Q: What is the target?

A: It is a DUF1801 domain-containing protein from a Chloroflexota bacterium, possibly just one domain of it. The site includes a strand surface around Leu44, Leu58 and Phe71, the acidic Asp39 and Asp42, and nearby loops.

Q: The binder is an antibody Fv, numbered sequentially along each chain.

Target: MDAEVDRLLIRHTPIVREIAARVRRLILEAMPGAVEQVDPPDGLIAYGTGPRLGEQVLAIAPHANHVNLQFADGVDLADPAGLLEGTGKRVRHVKSRTLEDAERPALGELIAQAVARRRTPGKGTAGNPSRRT

Starting Fv: VH: QVQLLQGGAGLLKPSETLSLTCAVYGGSLNFYIWSWIRQPPGKGLEWIGEIDDSGNANYNPSLESRISISVDTSKNQVFLRVRFVTAADTAVYFCSGGNVWGEEHGGLGIWGQGTMVTVSS VL: DIVMTQSPLSLPVTPGEPASISCRSSQSVLDDEGNNWLVWYLQKPGQAPHLLIYLASNRLSGVPGRFSGSGSGTDFTLKISRVEVEDVGVYYCMQTHDDPFTFGQGTKLEIK

Modelled complex:
């Protein structure tokens, strides 16, 4: 556990800290060797295959009453349960307001998809880059 | 809080190269898409281009042949170069950043205070 | 390029009165998920712009509640319910739906 993660989470209520810790555990189990980086100004914890922005896959964003798990390429994920929200060019998020929300199997499935897309070296530039449209 | 400190030369002659620096304090380059925006005196804003921390840039096509944007992650700095300047390049130049993960989706939430650049006629 | 057209370009107001600024885009900035890629900035005299509204209608944290954004597709409005002296400056809309990102011409809000 990185001391920077603890410093970020201690700013939040006990339930938000528990939700964030649960989501964090899911990510680290799904992505062994994840590079974990805290962004204190924006209140975020990013996870990726390396430290660069294009290597970041997921981010935890704790809020006053919920936790968002953000997906860097969320627009590309299959979401049959309809959990993804958001309006970025590529970023989407899933909101968790309770521990039960963080334990939804559909959230774990989205995490697994996001991680699988990022495990292949060079795959981020393979295929149709959306910025050409 | 993330702060942007701008530097570089403010007075140029025509045909010279404009070089500007944006130093990032209190945060890391790898959480933002970095942009350059300019504003001619008394006029509106023009987007010059953007870059990520890996050096992937997109430029405004109207300027693309003369500009380059670059990053130096070891110095936590972003740079703008504009070649072959003319009086039309006289403007205040801003660096700014949009957090890829932040709430301000599609917006630029942090800004430098600007660097006035004058190109003599 | 998507052309953004603001009106009015100059807006003198008396403190305490409402203000309304229009921004129109030459193409829709609405995405497939129903979100409008339009943002509003205020540039106070002598300062850099700062973000007020993102995605057409969402106030950035710390922006006073008197500011509101509305609209969809090609037609957007920024409203100030009661103008204060500190609201003086130039208001810009910007679309971030397509590259290159483009700004409106600006609306200069002044106190009478």
């Amino acid at each position: 556990m990185d001391a920077e993660v603890d410093r970020l989470l201690i700013r939040h209520t006990p339930i938000v800290r528990e939700i964030a810790a649960r989501v964090r555990r899911l990510i680290l189990e799904a992505m062994p060797g994840a590079v974990e980086q805290v962004d204190p100004p924006d209140g975020l914890i990013a996870y990726g295959t390396g430290p660069r922005l294009g290597e970041q896959v997921l981010a935890i964003a704790p809020h006053a009453n919920h936790v968002n798990l953000q997906f860097a390429d969320g627009v590309d994920l299959a979401d049959p349960a309809g959990l993804l929200e958001g309006t970025g060019k590529r970023v989407r998020h899933v909101k968790s307001r309770t521990l039960e929300d963080a334990e939804r199997p559909a959230l774990g499935e989205l995490i697994a998809q996001a991680v699988a897309r990022r495990r292949t070296p060079g795959k981020g530039t393979a295929g149709n880059p959306s910025r050409r449209t | 809080q993330v702060q942007l400190l701008q530097g570089g030369a403010g007075l140029l002659k025509p045909s010279e190269t404009l070089s500007l620096t944006c130093a990032v304090y209190g945060g890391s380059l790898n959480f933002y898409i970095w942009s350059w925006i300019r504003q001619p005196p008394g006029k509106g804003l023009e987007w010059i281009g953007e870059i990520d921390d890996s050096g992937n840039a997109n430029y405004n096509p109207s300027l693309e042949s003369r500009i380059s944007i670059s990053v130096d992650t070891s110095k936590n700095q972003v740079f703008l170069r504009v070649r072959f300047v003319t009086a039309a390049d006289t403007a205040v130049y801003f660096c700014s950043g949009g957090n890829v993960w932040g709430e301000e989706h599609g917006g630029l939430g942090i800004w430098g205070q600007g660097t006035m650049v004058t190109v003599s006629s | 390029d998507i052309v953004m057209t603001q009106s009015p370009l100059s807006l003198p107001v008396t403190p305490g009165e409402p203000a309304s600024i229009s921004c129109r885009s030459s193409q829709s900035v609405l995405d497939d998920e129903g979100n409008n890629w339009l943002v509003w900035y205020l540039q106070k005299p002598g300062q850099a712009p700062h973000l007020l509204i993102y995605l057409a209608s969402n106030r950035l944290s710390g922006v006073p509640g008197r500011f509101s954004g509305s609209g969809s597709g090609t037609d957007f409005t920024l409203k100030i319910s009661r103008v204060e002296v500190e609201d003086v400056g130039v208001y810009y809309c910007m679309q971030t739906h397509d590259d290159p990102f483009t700004f409106g011409q600006g609306t200069k809000l002044e106190i009478k």

How do they meet?

A: VH Trp101 lies against the target's strands, VH Tyr32 and Asn99 hydrogen-bond to its Asp42, and VL Trp37 rests on its Lys89. All structures here are computed, and every effect on binding is a judgment from a predicted interface, not a measurement.

Q: What happens with VH G26K and Y32L?

A: The variant is predicted to bind far worse, with no reliable pose. In CDR-H1, Gly26 only grazes the target's Pro41, while Tyr32 hydrogen-bonds to Asp42. Leucine cannot make that bond, a plausible cost, though replacing the flexible glycine may also matter.

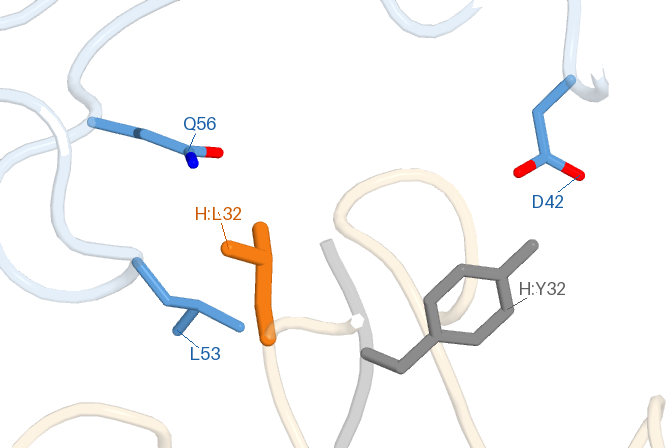
VH Y32L is overlaid on the earlier pose, with the old side chain gray, the new one orange, and target Asp42, Leu53 and Gln56 blue. Here and below, any dashes link polar atoms that lie close in one sampled model; the text counts only contacts that most of the models share.

Q: And VH Y32N with W101F?

A: This pair is computed to be strongly unfavorable, leaving the placement uncertain. Trp101 in CDR-H3 contacts the target's Leu44, Leu58, Phe71 and their neighbors, and hydrogen-bonds to Gln56. Phenylalanine is smaller and lacks the ring NH, while asparagine may fall short of Asp42. Either could be responsible.

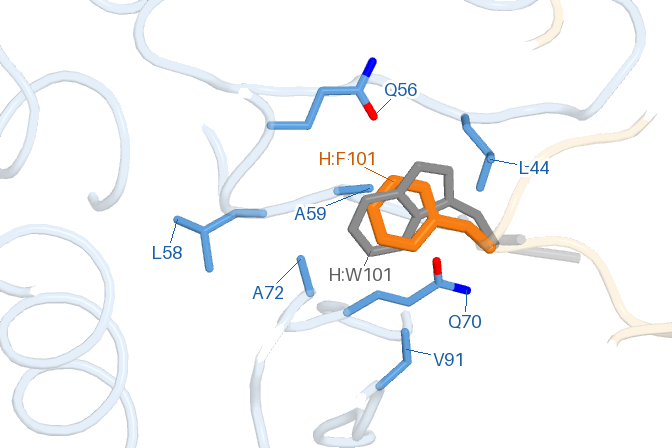
VH W101F is shown among target Leu44, Gln56, Leu58 and Gln70.

Q: What about VL N35L and T96Y?

A: Predicted binding is about the same, so the starting design stays. Leu35 in CDR-L1 settles against the target's Thr87, which asparagine only brushed. Tyr96 in CDR-L3 just reaches Lys89, where threonine had no steady contact. The pose shifts without a net benefit.

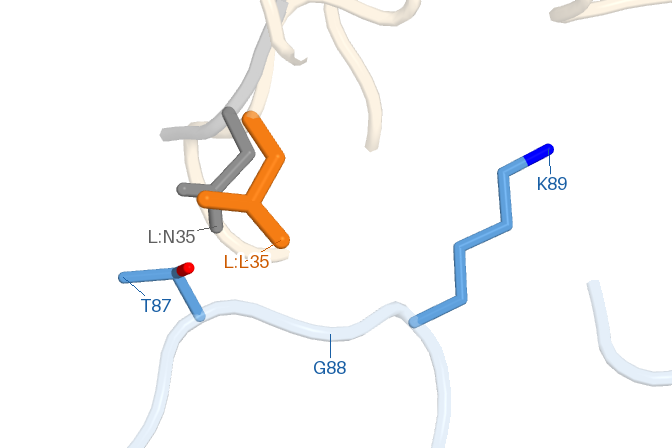
VL N35L appears near target Thr87 and Lys89, with the old binder overlaid on the new pose.

Q: How do VH F31W and N99D fare?

A: They are predicted to bind worse. Asn99 in CDR-H3 hydrogen-bonds to the target's Asp39 and Asp42, whereas aspartate puts a negative charge beside Asp42, probably causing repulsion. Trp31 keeps phenylalanine's contacts with Asp39 and Ala46 but loses Gln37, so it may share the cost.

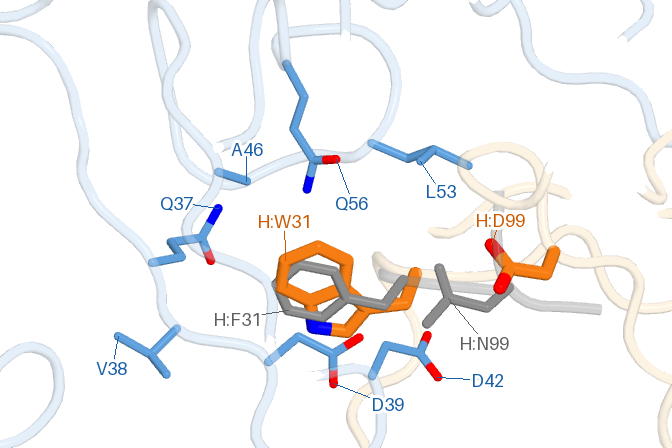
VH F31W and N99D are shown with target Gln37, Asp39, Asp42 and Ala46.

Q: What do VH N30D and V100L do?

A: The computed effect is very unfavorable, and no trustworthy pose emerges. Asn30 in CDR-H1 hydrogen-bonds to the target's Gln37, Gln56 and Pro51 backbone, and Val100 in CDR-H3 leans on Leu53. Aspartate loses the side-chain donor and leucine changes the shape, but their effects cannot be separated.

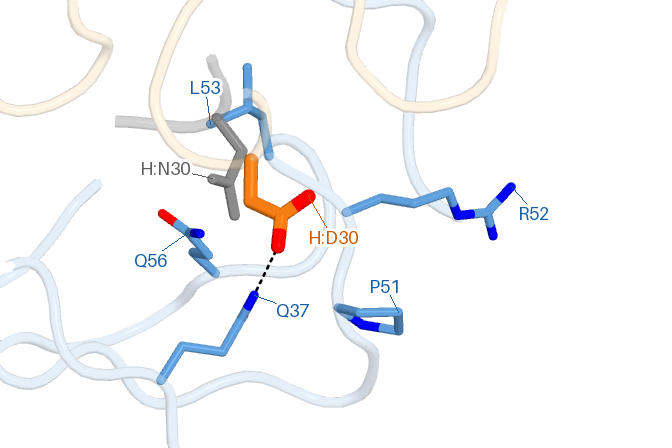
VH N30D is drawn beside target Gln37, Pro51 and Gln56.

Q: And VH H105S alone?

A: It is predicted to bind better and becomes the running best. His105 in CDR-H3 hardly reaches the target's Gly88. Serine fits against Gly88 and Lys89 and hydrogen-bonds to the Lys89 backbone, suggesting that a small polar residue suits this loop. VH Phe31 also gains contact with Gln56.

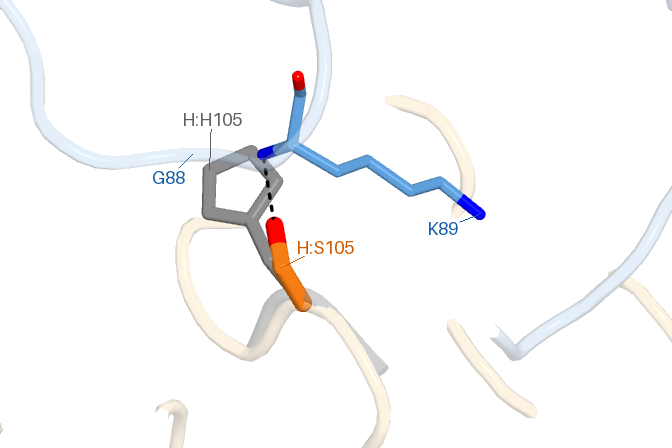
VH H105S is shown by target Gly88 and Lys89, with the old binder overlaid on the new pose.

Q: On that background, what does VL Y54K do?

A: It is computed to be neutral and is not kept. This framework tyrosine skims the target's Thr87, and lysine finds no steady partner. VL Glu33 gains a salt bridge to Arg92 while VH Ser105 loses its contacts, so those contacts may not fully explain the serine's benefit.

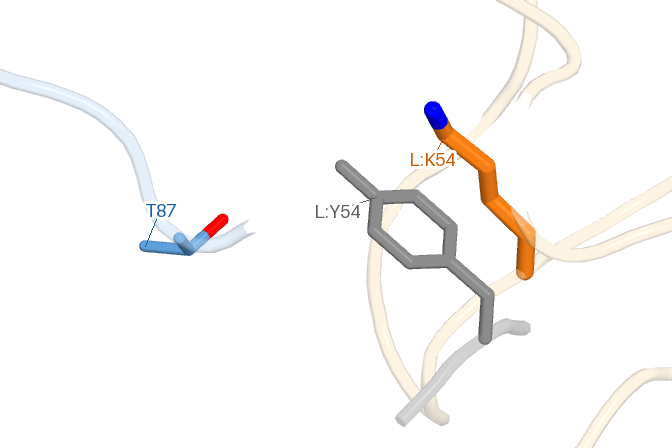
VL Y54K is drawn with target Thr87.

Q: What about VH G27S and N56Y?

A: The variant is predicted to bind worse. Ser27 in CDR-H1 hydrogen-bonds to the target's Asp39, where glycine only grazed Pro41. Tyr56 in CDR-H2 touches Lys123, as asparagine did. Despite new salt bridges to Lys89, VH Phe31 loses Gln56 and VH Ser105 loses Gly88. The contacts give no clear explanation.

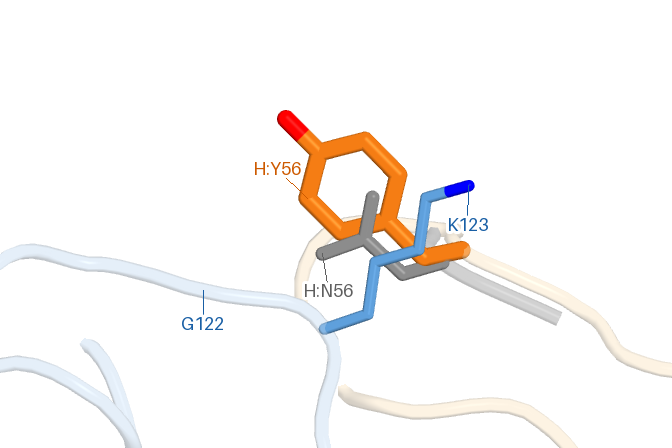
VH N56Y appears beside target Gly122 and Lys123.

Q: And VH G27L with N30F?

A: Together they are computed to be unfavorable. Leu27 makes only glancing contact with the target's Asp39 and Pro41. Phe30 lies against Pro51 and Arg52 and keeps the backbone bond to Gln56, but loses the bonds to Gln37 and Pro51. That trade may hurt, or the loop may need Gly27's flexibility.

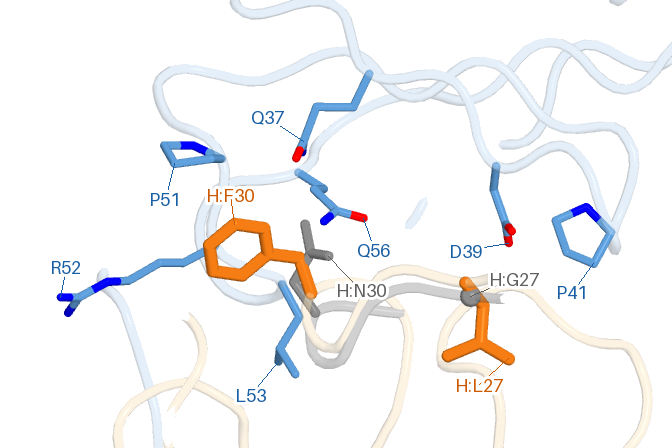
VH N30F and G27L are shown with target Gln37, Asp39, Pro41, Pro51 and Arg52.

Q: How does VH D53N with VL F101W turn out?

A: Predicted binding is much worse, with no dependable arrangement of the complex. Asp53 in CDR-H2 hydrogen-bonds to the target's Arg52 and Leu53, and Phe101 in CDR-L3 contacts Gly127 and Arg131. Removing a negative charge near Arg52 could hurt, as could crowding from tryptophan.

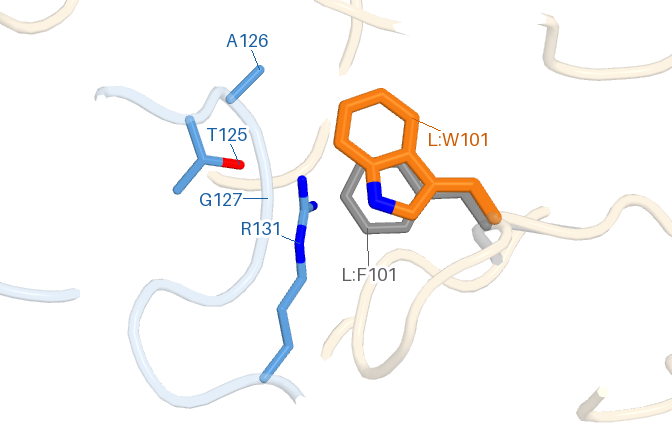
VL F101W is drawn near target Gly127 and Arg131.

Q: What about VH N30L with VL W37M?

A: Binding is predicted to be essentially unchanged, and the running best stands. Leu30 gives up asparagine's hydrogen bonds and merely brushes the target's Gln37. Met37 in CDR-L1 keeps Lys89 but loses tryptophan's contacts with Gly127 through Pro129. The pose shifts and VH Glu50 bonds to Ser130, so the lost interactions appear replaceable.

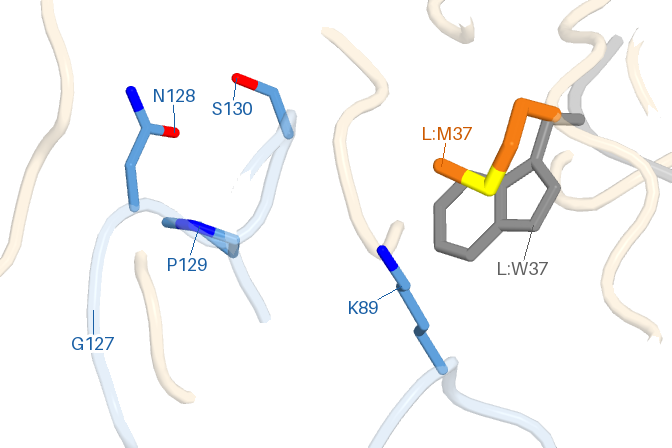
VL W37M is shown with target Lys89, Gly127, Asn128 and Pro129.

Q: And VL Y54V with D99W?

A: The pair is computed to be about neutral and is not carried forward. Val54 loses the faint touch on the target's Thr87. Trp99 in CDR-L3 still lies against Arg131 but lacks aspartate's salt bridge. The pose moves and VL Glu33 pairs with Arg92, perhaps compensating.

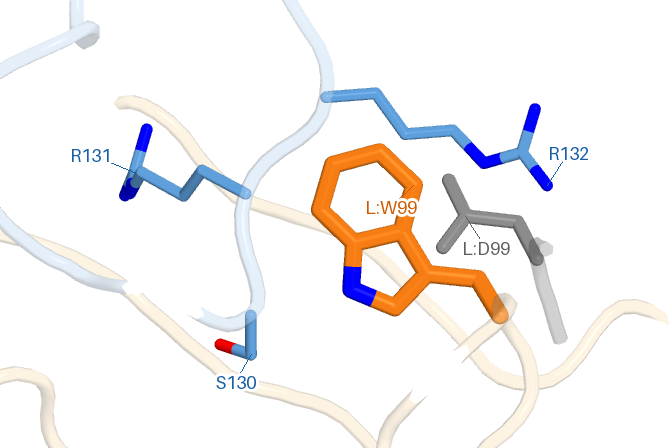
VL D99W appears beside target Ser130, Arg131 and Arg132.

Q: What comes of VH F31L and D53I?

A: They are predicted to bind far worse, and the pose is unresolved. Phe31 covers the target's Asp39, Ala46 and Gln56, a surface leucine may fill less well. Isoleucine removes Asp53's charge and side-chain hydrogen bonding beside Arg52 and Leu53. Neither mutation is isolated.

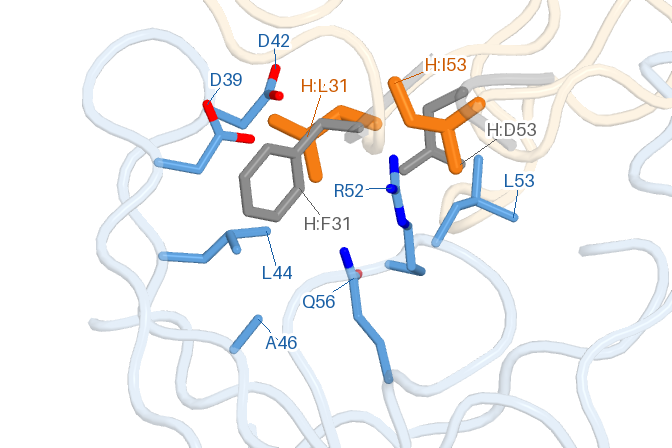
VH F31L and D53I are overlaid on the earlier pose near target Asp39, Ala46, Arg52 and Leu53.

Q: What about VH V100R with VL D31N?

A: The combination is computed to be favorable, and both join the running best. Arg100 keeps valine's contact with the target's Leu53 and adds a hydrogen bond to its backbone, despite the like charge of nearby Arg119. VL Asn31 loses aspartate's slight touch on Asn128. The new bond is a plausible reason, though either mutation may contribute.

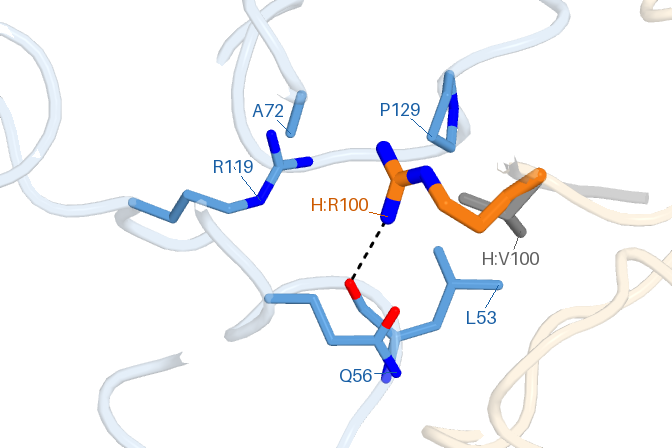
VH V100R is shown with target Leu53, Gln56 and Arg119.

Q: And VH G102L with VL W37F?

A: This variant is predicted to bind better, so both are carried forward. Gly102 in CDR-H3 has no steady contact, whereas leucine rests against the target's Asp42 and its backbone hydrogen-bonds to Thr133. Phe37 keeps tryptophan's contacts with Gly88 and Lys89. VH Glu103 also gains hydrogen bonds to Thr87, suggesting a better-seated loop, although the credit cannot be divided.

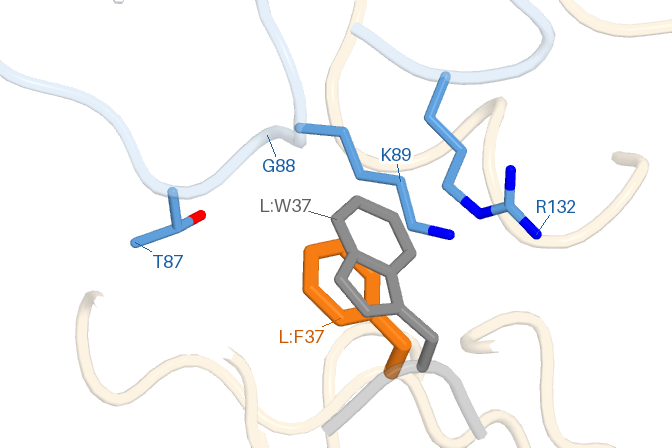
VL W37F is drawn beside target Thr87, Gly88 and Lys89.

Q: How do VH Y32R and E50Y fare?

A: Their computed effect is strongly unfavorable, with no credible pose. Tyr32 hydrogen-bonds to the target's Asp42, and arginine, though opposite in charge to Asp42, may not fit there. Tyrosine also removes the salt bridge between Glu50 in CDR-H2 and the target's Arg131.

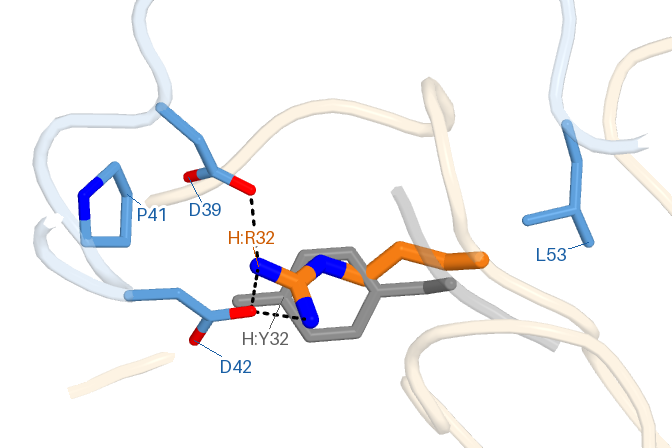
VH Y32R appears with target Asp39, Pro41 and Asp42.

Q: And VH D53I with E103L?

A: The variant is predicted to bind much worse and cannot be placed reliably. Asp53 bonds to the target's Leu53 backbone, and Glu103 in CDR-H3 bonds to Thr87's side chain and backbone. Hydrophobic side chains cannot accept hydrogen bonds, so either substitution could leave polar groups unpaired.

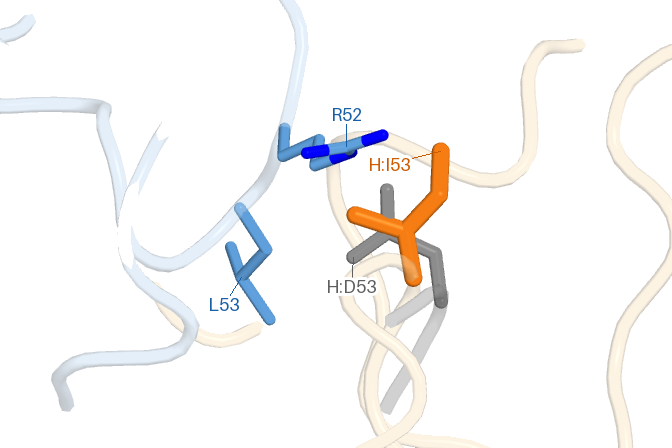
VH D53I is shown beside target Arg52 and Leu53.

Q: Which design comes out best overall?

A: The one carrying VH V100R, G102L and H105S with VL D31N and W37F. It is predicted to bind far better than the start, with a confidently modelled interface, although Ser105 no longer makes a steady contact.

Final Fv: VH: QVQLLQGGAGLLKPSETLSLTCAVYGGSLNFYIWSWIRQPPGKGLEWIGEIDDSGNANYNPSLESRISISVDTSKNQVFLRVRFVTAADTAVYFCSGGNRWLEESGGLGIWGQGTMVTVSS VL: DIVMTQSPLSLPVTPGEPASISCRSSQSVLNDEGNNFLVWYLQKPGQAPHLLIYLASNRLSGVPGRFSGSGSGTDFTLKISRVEVEDVGVYYCMQTHDDPFTFGQGTKLEIK

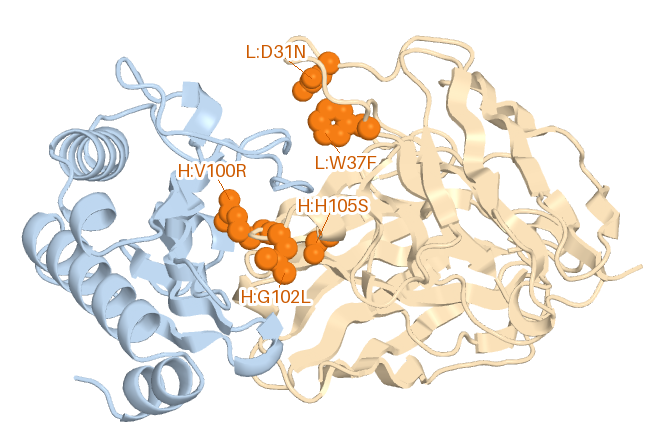
The final complex shows the target in pale blue, the binder in pale orange, and side chains that differ from the start as orange spheres.

Q: What does this target want from a binder?

A: The predictions favor a large aromatic at VH 101 against the target's strands, Phe at VH 31, and neutral hydrogen-bond donors, VH Tyr32 and Asn99, facing the acidic patch. They also favor acidic VH Glu50 by Arg131, Asp53 by Arg52 and Leu53, and Glu103 by Thr87. The predicted gains come with a small polar residue at VH 105, arginine reaching the Leu53 backbone from VH 100, and leucine at VH 102 alongside phenylalanine at VL 37.

VL 35, 54, 96 and 99 look tolerant. The predictions argue against adding negative charge near Asp42, shrinking VH Trp101, or replacing VH Gly27, Tyr32 or Asp53. Every variant altering Tyr32 or Asp53 is computed to be strongly unfavorable, but all these warnings come from paired mutations, so each remains an inference.